Minibinder edits against an Actinomycetota DUF1273 domain-containing protein

Target sequence: MTRIGITGHIHLTDETIDLVHTALQERLRPYDTCLTGVSCLAPGADTIFAGTVLALGGRLEVILPARSYRNQALPTDRLSTFDSLLNRASSVRVMPYARPSPTAYRAANGAVLAAIDRLLAVWDGATGDPGSTADTVHAAKTLAIPVEIIWPLGAQRSRI

Starting binder sequence: DARDFMEALLRKFQKRSGRNTSALEEALKEFDAQPEGSGDEEEEEAEDELFNRFWDEFLEFEPQ

Predicted starting complex, target first:
Amino acid sequence: MTRIGITGHIHLTDETIDLVHTALQERLRPYDTCLTGVSCLAPGADTIFAGTVLALGGRLEVILPARSYRNQALPTDRLSTFDSLLNRASSVRVMPYARPSPTAYRAANGAVLAAIDRLLAVWDGATGDPGSTADTVHAAKTLAIPVEIIWPLGAQRSRI
Amino acid sequence: DARDFMEALLRKFQKRSGRNTSALEEALKEFDAQPEGSGDEEEEEAEDELFNRFWDEFLEFEPQ
Repeated sequence: MTRIGITGHIHLTDETIDLVHTALQERLRPYDTCLTGVSCLAPGADTIFAGTVLALGGRLEVILPARSYRNQALPTDRLSTFDSLLNRASSVRVMPYARPSPTAYRAANGAVLAAIDRLLAVWDGATGDPGSTADTVHAAKTLAIPVEIIWPLGAQRSRI
Repeated sequence: DARDFMEALLRKFQKRSGRNTSALEEALKEFDAQPEGSGDEEEEEAEDELFNRFWDEFLEFEPQ
């Protein structure tokens, strides 16, 4: 059983979502039924990954950054997808924070790293604030966790 | 709680790296030394600051 985590950008163009979905399918397919995916179910990378894991017949484990994450952090138009994926998860762990915050996101990323053997990062290489994709990739490398960068040719972040 | 995942991360780092983790162990001890309280906003800010120091200390290690 291989445990694979996800980190990555939230805001991706529609074309990029399709490109990332295809790339994730190609990278995850060899693990077959021995796949456990660990995701925080953020929009973008996390959501695409979770759907891909389940579609391949893998197990999904979810780590929510805070108790109010669904209602305070997620756009209304993402809630149906979030609920569907969450209901199909094999397990759900909620970090000990009431509300979303940079600290809560960092802690959730740390919990993902503690639980995985490998990390996939949907990432254009840009640095960012604490708790960013760049920080998570750095932390994974410090832990000697193999990191695979997923940024297909033509991929672009969106502003929203 | 926040302590549980800090400890899990530290144990994973110790197992995989073999590096000296005394600074991280001391940061975790500082977290454990926090007074048990009602969980008001001032206590949450103090715990957040301790966790952020732990994480920042961890990120100062060079990647393997």

The site comprised two helical stretches of the target, around T103 to A115 and D135 to L143, and their neighbouring loops. The 64-residue binder faced it with helix 1, helix 3 and its C-terminal tail. Residues numbered above 64 belong to the target, and the rest to the binder. All structures and binding effects here were computed, not measured. Each step was made on, and compared with, the best design so far, called the working design.

With F13Y, the binder's hold on the target was predicted to loosen. F13, in helix 1, had rested against target T142 and L143, and the variant could not be placed reliably. The added hydroxyl may have been hard to accommodate beside the nonpolar L143.

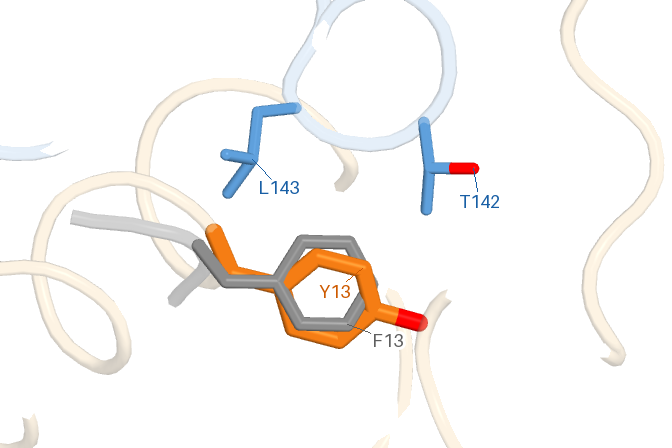
F13Y near target T142 and L143, with the old side chain gray, the new one orange and target residues blue. The close-ups each come from a single predicted structure, whose polar contacts are dashed; the description keeps to bonds found in a majority of the models.

In this binder, N52Q left predicted binding about the same. N52, in helix 3, had hydrogen-bonded to target T103 and R106. The longer glutamine kept only the T103 bond, suggesting that the other was dispensable. The edit was not kept.

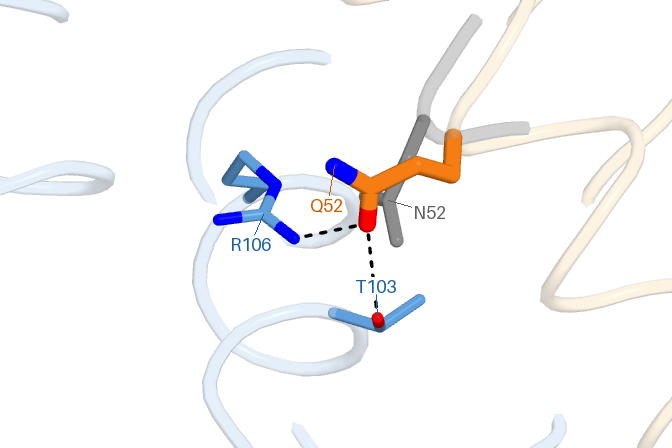
N52Q near target T103 and R106.

The pair K12R/F61L weakened predicted binding. K12, in helix 1, had hydrogen-bonded to the target backbone at L113, A114 and I116, while F61 in the tail only grazed H138 and T142. Arginine's broader tip might not fit where the lysine amine sat, but the variant's placement was uncertain and neither edit was isolated.

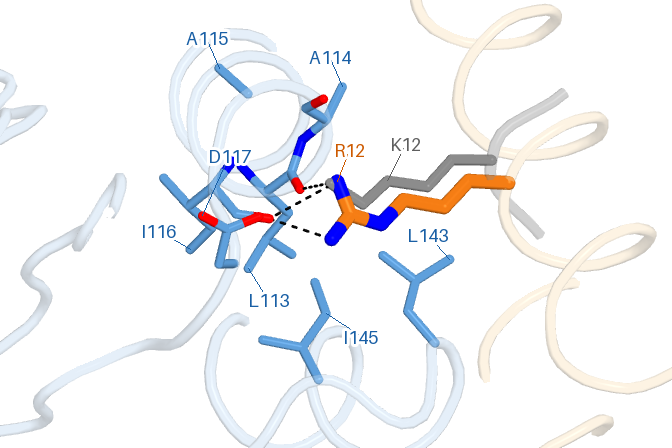
K12R near target L113 to D117, L143 and I145.

With F13Q/N52Q, the modelled hold loosened, and no dependable arrangement of the complex emerged. Since N52Q alone had made little difference, F13Q was the likelier cause. It put a polar amide where a hydrophobic ring had covered target T142 and L143.

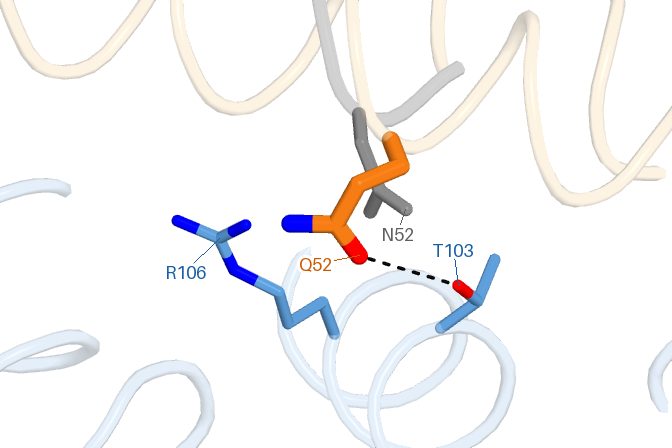
N52Q near target T103 and R106.

K12I did not appreciably alter predicted binding. Isoleucine gave up the lysine's hydrogen bonds to the target backbone and lay against A114 and L143. Other contacts shifted, with binder W55 gaining a bond to target D135 and L9 leaving L143. New contacts may have offset the lost ones. The working design kept K12.

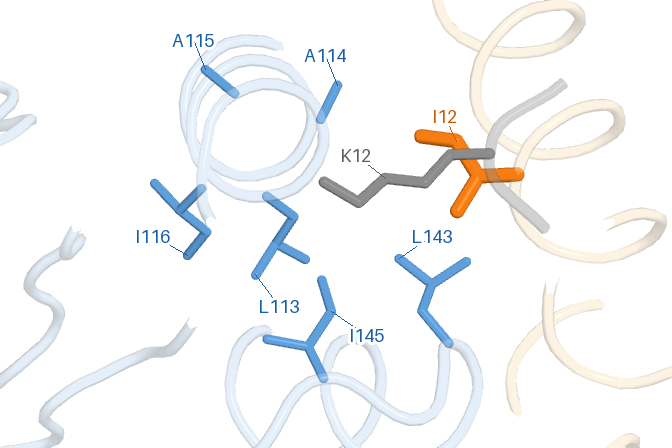
K12I near target L113 to I116, L143 and I145.

In helix 3 and the tail, W55Q/E62H weakened predicted binding. W55 had spread across target R106, G110 and A139, whereas E62 only brushed T142. Loss of the broad indole ring was the more plausible cause, though the edits came together and the variant's position was unresolved.

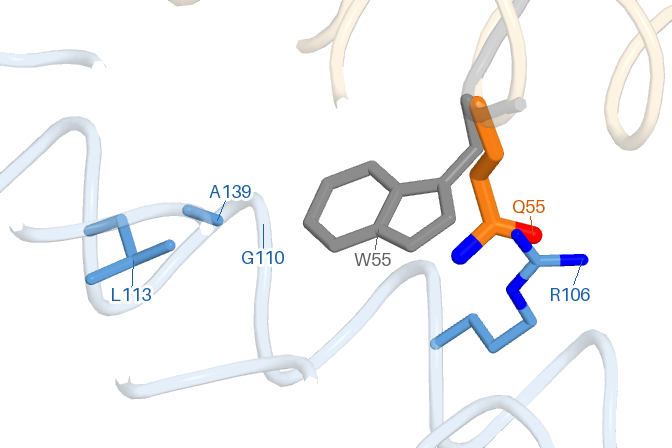
W55Q near target R106, G110, L113 and A139, with the variant laid onto the earlier design's pose.

With F5L, the predicted hold tightened greatly. F5, in helix 1, had leaned on target loop residues M95 and P96. Leucine instead settled against A107, G110 and A111, and binder L9 moved from L143 to G110 and A114. Alanine and glycine leave room on a helix surface, and the smaller, branched side chain probably let helix 1 seat better there. This became the working design.

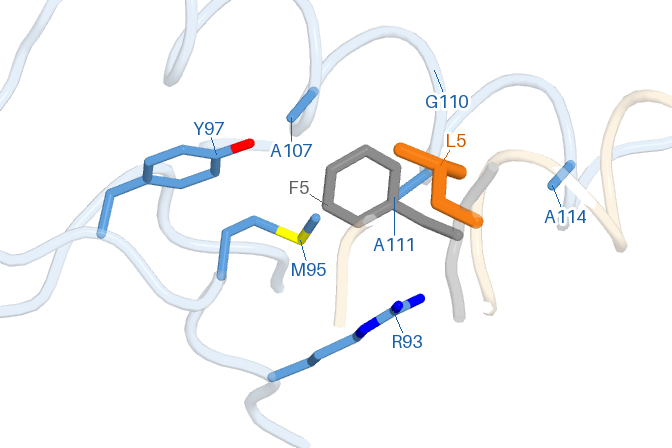
F5L near target R93, M95, Y97, A107, G110, A111 and A114.

In this binder, R16E/W55N sharply reduced predicted binding and left no credible placement. R16, in helix 1, had hydrogen-bonded to the target backbone at L143 and A144. Glutamate cannot donate such bonds to carbonyl oxygens, and asparagine offers little of the surface that W55 had laid over R106, G110 and A139. Either loss could have contributed.

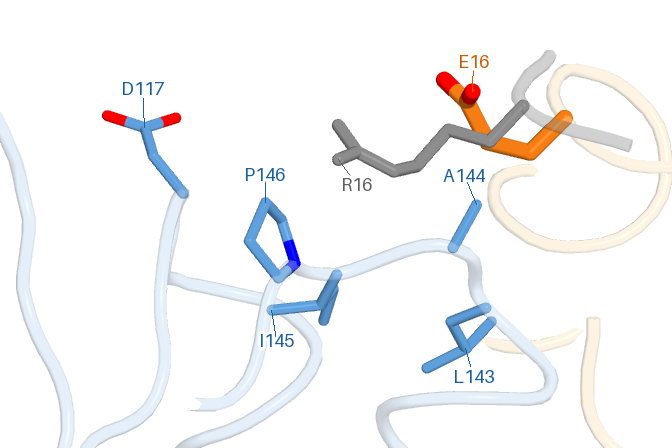
R16E near target D117 and L143 to P146.

At the C-terminus, Q64F weakened predicted binding. Phenylalanine retained the backbone-to-backbone bond with target K141 and touched T142 and A144, but the hydrogen bond to the T142 backbone disappeared. Binder R16 also stopped lying against L143. The ring may have disturbed this edge of the site, though the contacts did not settle the cause.

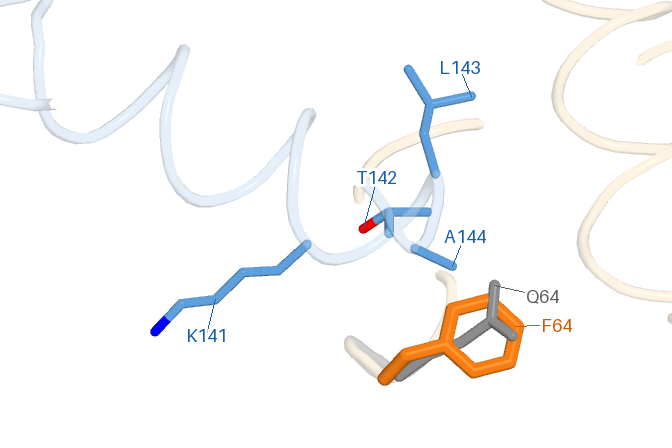
Q64F near target K141 to A144.

With A8S/F13L, the hold was predicted to loosen. Serine, like alanine, only skimmed target A114, and leucine still met T142 and L143, while binder Q64 lost its hydrogen bonds to K141 and T142. Leucine may have filled the space less well than phenylalanine, or serine may have destabilized helix 1; the two effects could not be separated.

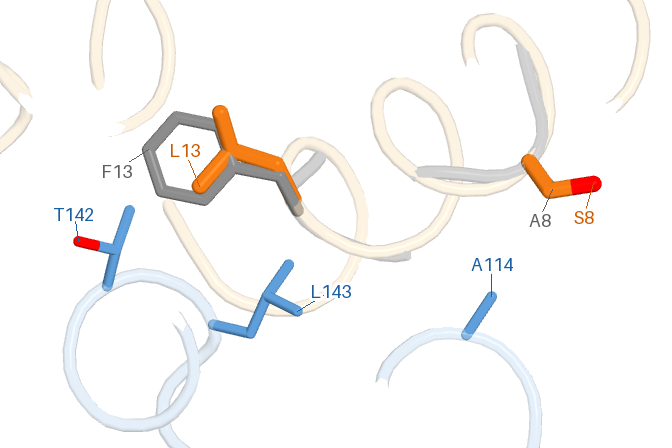
F13L and A8S near target A114, T142 and L143.

L59Y/F61H reduced predicted binding by a wide margin. L59, in helix 3, had sat against target H138 and A139 and bonded to H138 through its backbone, whereas F61 was peripheral. Tyrosine may have been too bulky, but the variant could not be positioned with confidence, and a role for F61H remained possible.

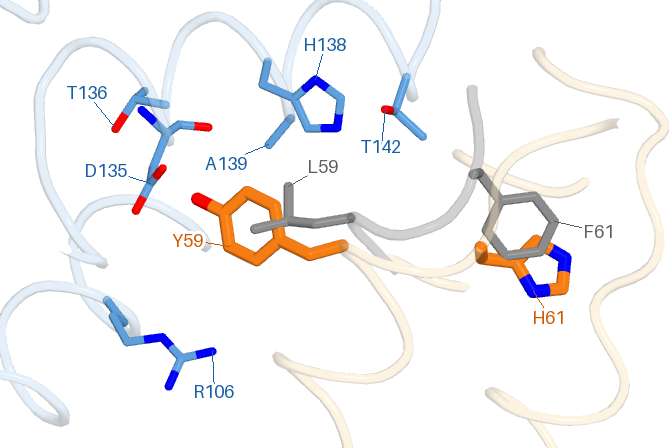
L59Y and F61H near target R106, D135, T136, H138, A139 and T142.

The pair W55Y/Q64D left predicted binding roughly as it was. Tyrosine preserved the contacts with target R106 and A139 but not G110, and aspartate made no lasting contact where Q64 had bonded to K141 and T142. This suggested that another aromatic ring could serve at position 55 and that the terminal bonds were not essential. Neither edit was kept.

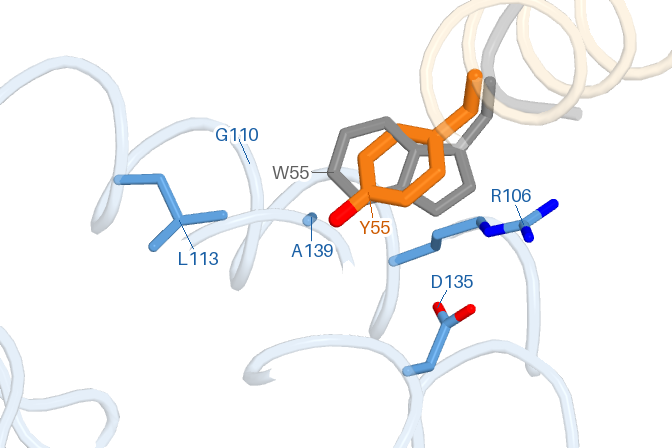
W55Y near target R106, G110, L113, D135 and A139.

With F58Y, the modelled hold loosened. F58, in helix 3, had nestled against target A139, T142 and L143, but tyrosine merely brushed T142. Binder R16 shifted from L143 toward D117 and I145, and L59 lost its backbone bond to H138. As at position 13, a hydroxyl seemed poorly suited to this largely nonpolar patch.

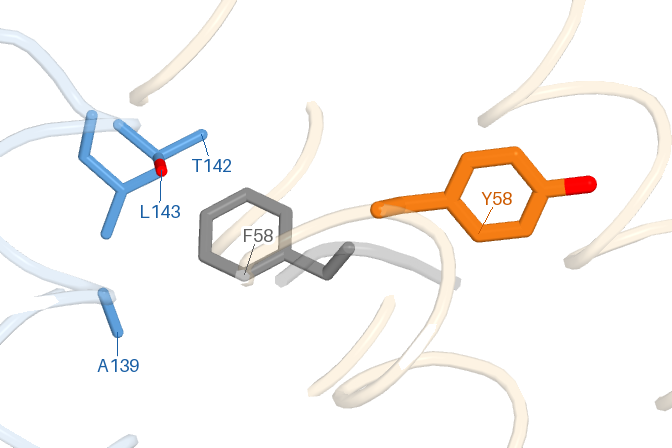
F58Y near target A139, T142 and L143.

In this binder, A2L/F58M boosted predicted binding. Leucine, in helix 1, added a light touch on target A107 to those on P96 and Y97, while methionine kept only the L143 contact of F58. Binder D48 and W55 gained hydrogen bonds to Y97 and D135, and the bonds from L59 to H138 and Q64 to T142 were lost. A flexible, nonpolar methionine may have let helix 3 resettle, but neither edit was tested alone. Both entered the working design.

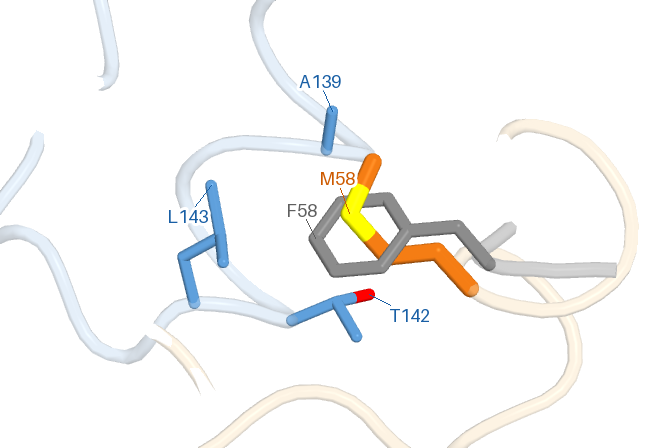
F58M near target A139, T142 and L143.

In helix 3, D48S left predicted binding essentially as it was. Serine kept the hydrogen bond to target Y97 but lost the aspartate's packing against Y97 and T103, while binder E44 came to rest against Y97. A small polar group appeared sufficient here. D48 was retained.

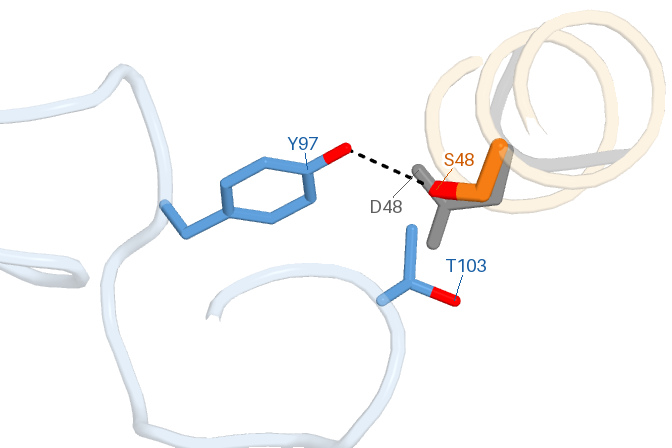
D48S near target Y97 and T103.

With S17T, the predicted hold tightened. S17, in helix 1, had made no consistent contact with the target, whereas threonine reached L143. Its extra methyl group probably extended the nonpolar cover that binder F13 and M58 gave that leucine. The edit joined the working design.

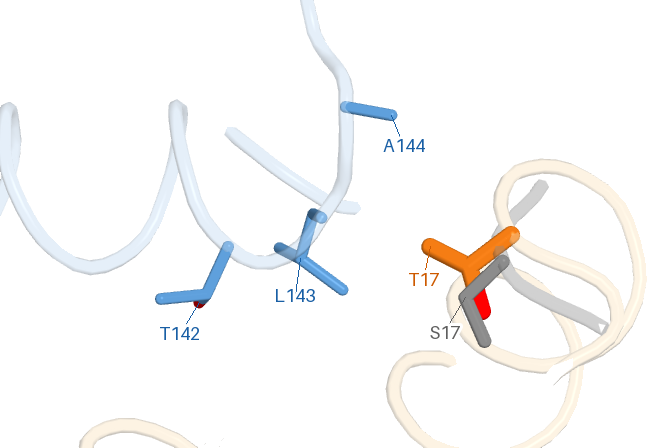
S17T near target T142, L143 and A144.

E45R/N52E did not noticeably alter predicted binding. Position 45 of helix 3 stayed clear of the target with either residue. E52 kept the hydrogen bond to T103, leaned against that residue and formed a salt bridge with R106. The charge pair may have added little because binder D56 already paired with R106. Neither edit was carried forward.

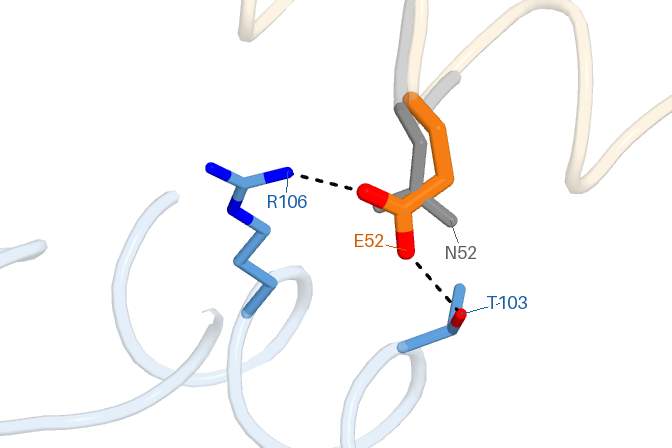
N52E near target T103 and R106.

Applied to the working design that now carried T17, D48S again left predicted binding about level. Serine held the bond to target Y97 and this time also touched T103. Binder E44 again met Y97, while T17 lost its contact with L143. The edit was not adopted.

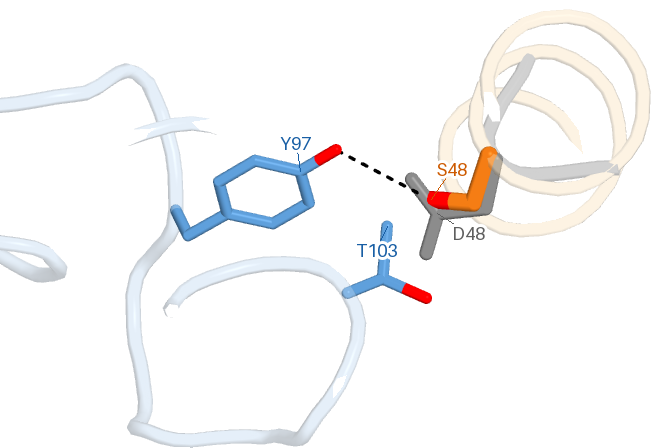
D48S near target Y97 and T103.

The best design overall carried A2L/F5L/S17T/F58M. It was predicted to bind far better than the starting binder, with a confidently modelled interface.

Final binder sequence: DLRDLMEALLRKFQKRTGRNTSALEEALKEFDAQPEGSGDEEEEEAEDELFNRFWDEMLEFEPQ

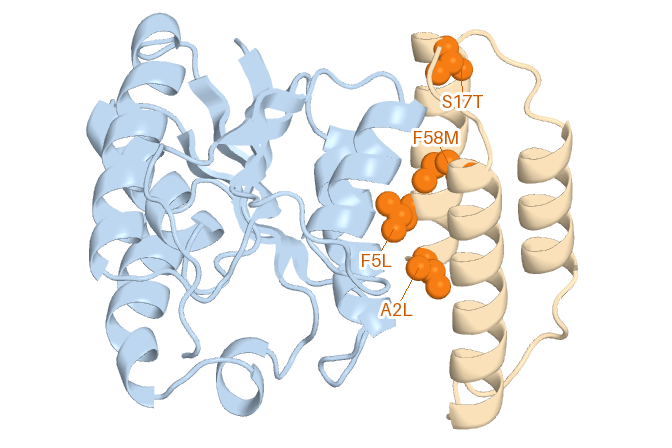
The final complex, with the target pale blue, the binder pale orange and side chains that differ from the start as orange spheres.

The predictions favored close nonpolar packing on two parts of this target. On the surface formed by A107, G110, A111 and A114, leucine at binder position 5 did far better than phenylalanine, with L9 alongside. Around target L143, they favored phenylalanine at 13, threonine at 17 and methionine at 58, the last tested only together with A2L. Helix 3 also supplied F51 against R106 and A107, an aromatic ring at 55 across R106 and A139, and L59 against H138 and A139.

The polar contacts that were varied appeared more forgiving. Position 48 accepted aspartate or serine beside target Y97, and position 52 accepted asparagine, glutamine or glutamate beside T103, with no predicted gain from an added salt bridge. K12 and R16 bonded to the target backbone, although isoleucine served about as well at 12. The predictions argued against tyrosine at 13 or 58 and phenylalanine at 64. Less certainly, because they came in pairs, they also disfavored glutamine or leucine at 13, a small amide at 55, arginine at 12, glutamate at 16 and tyrosine at 59.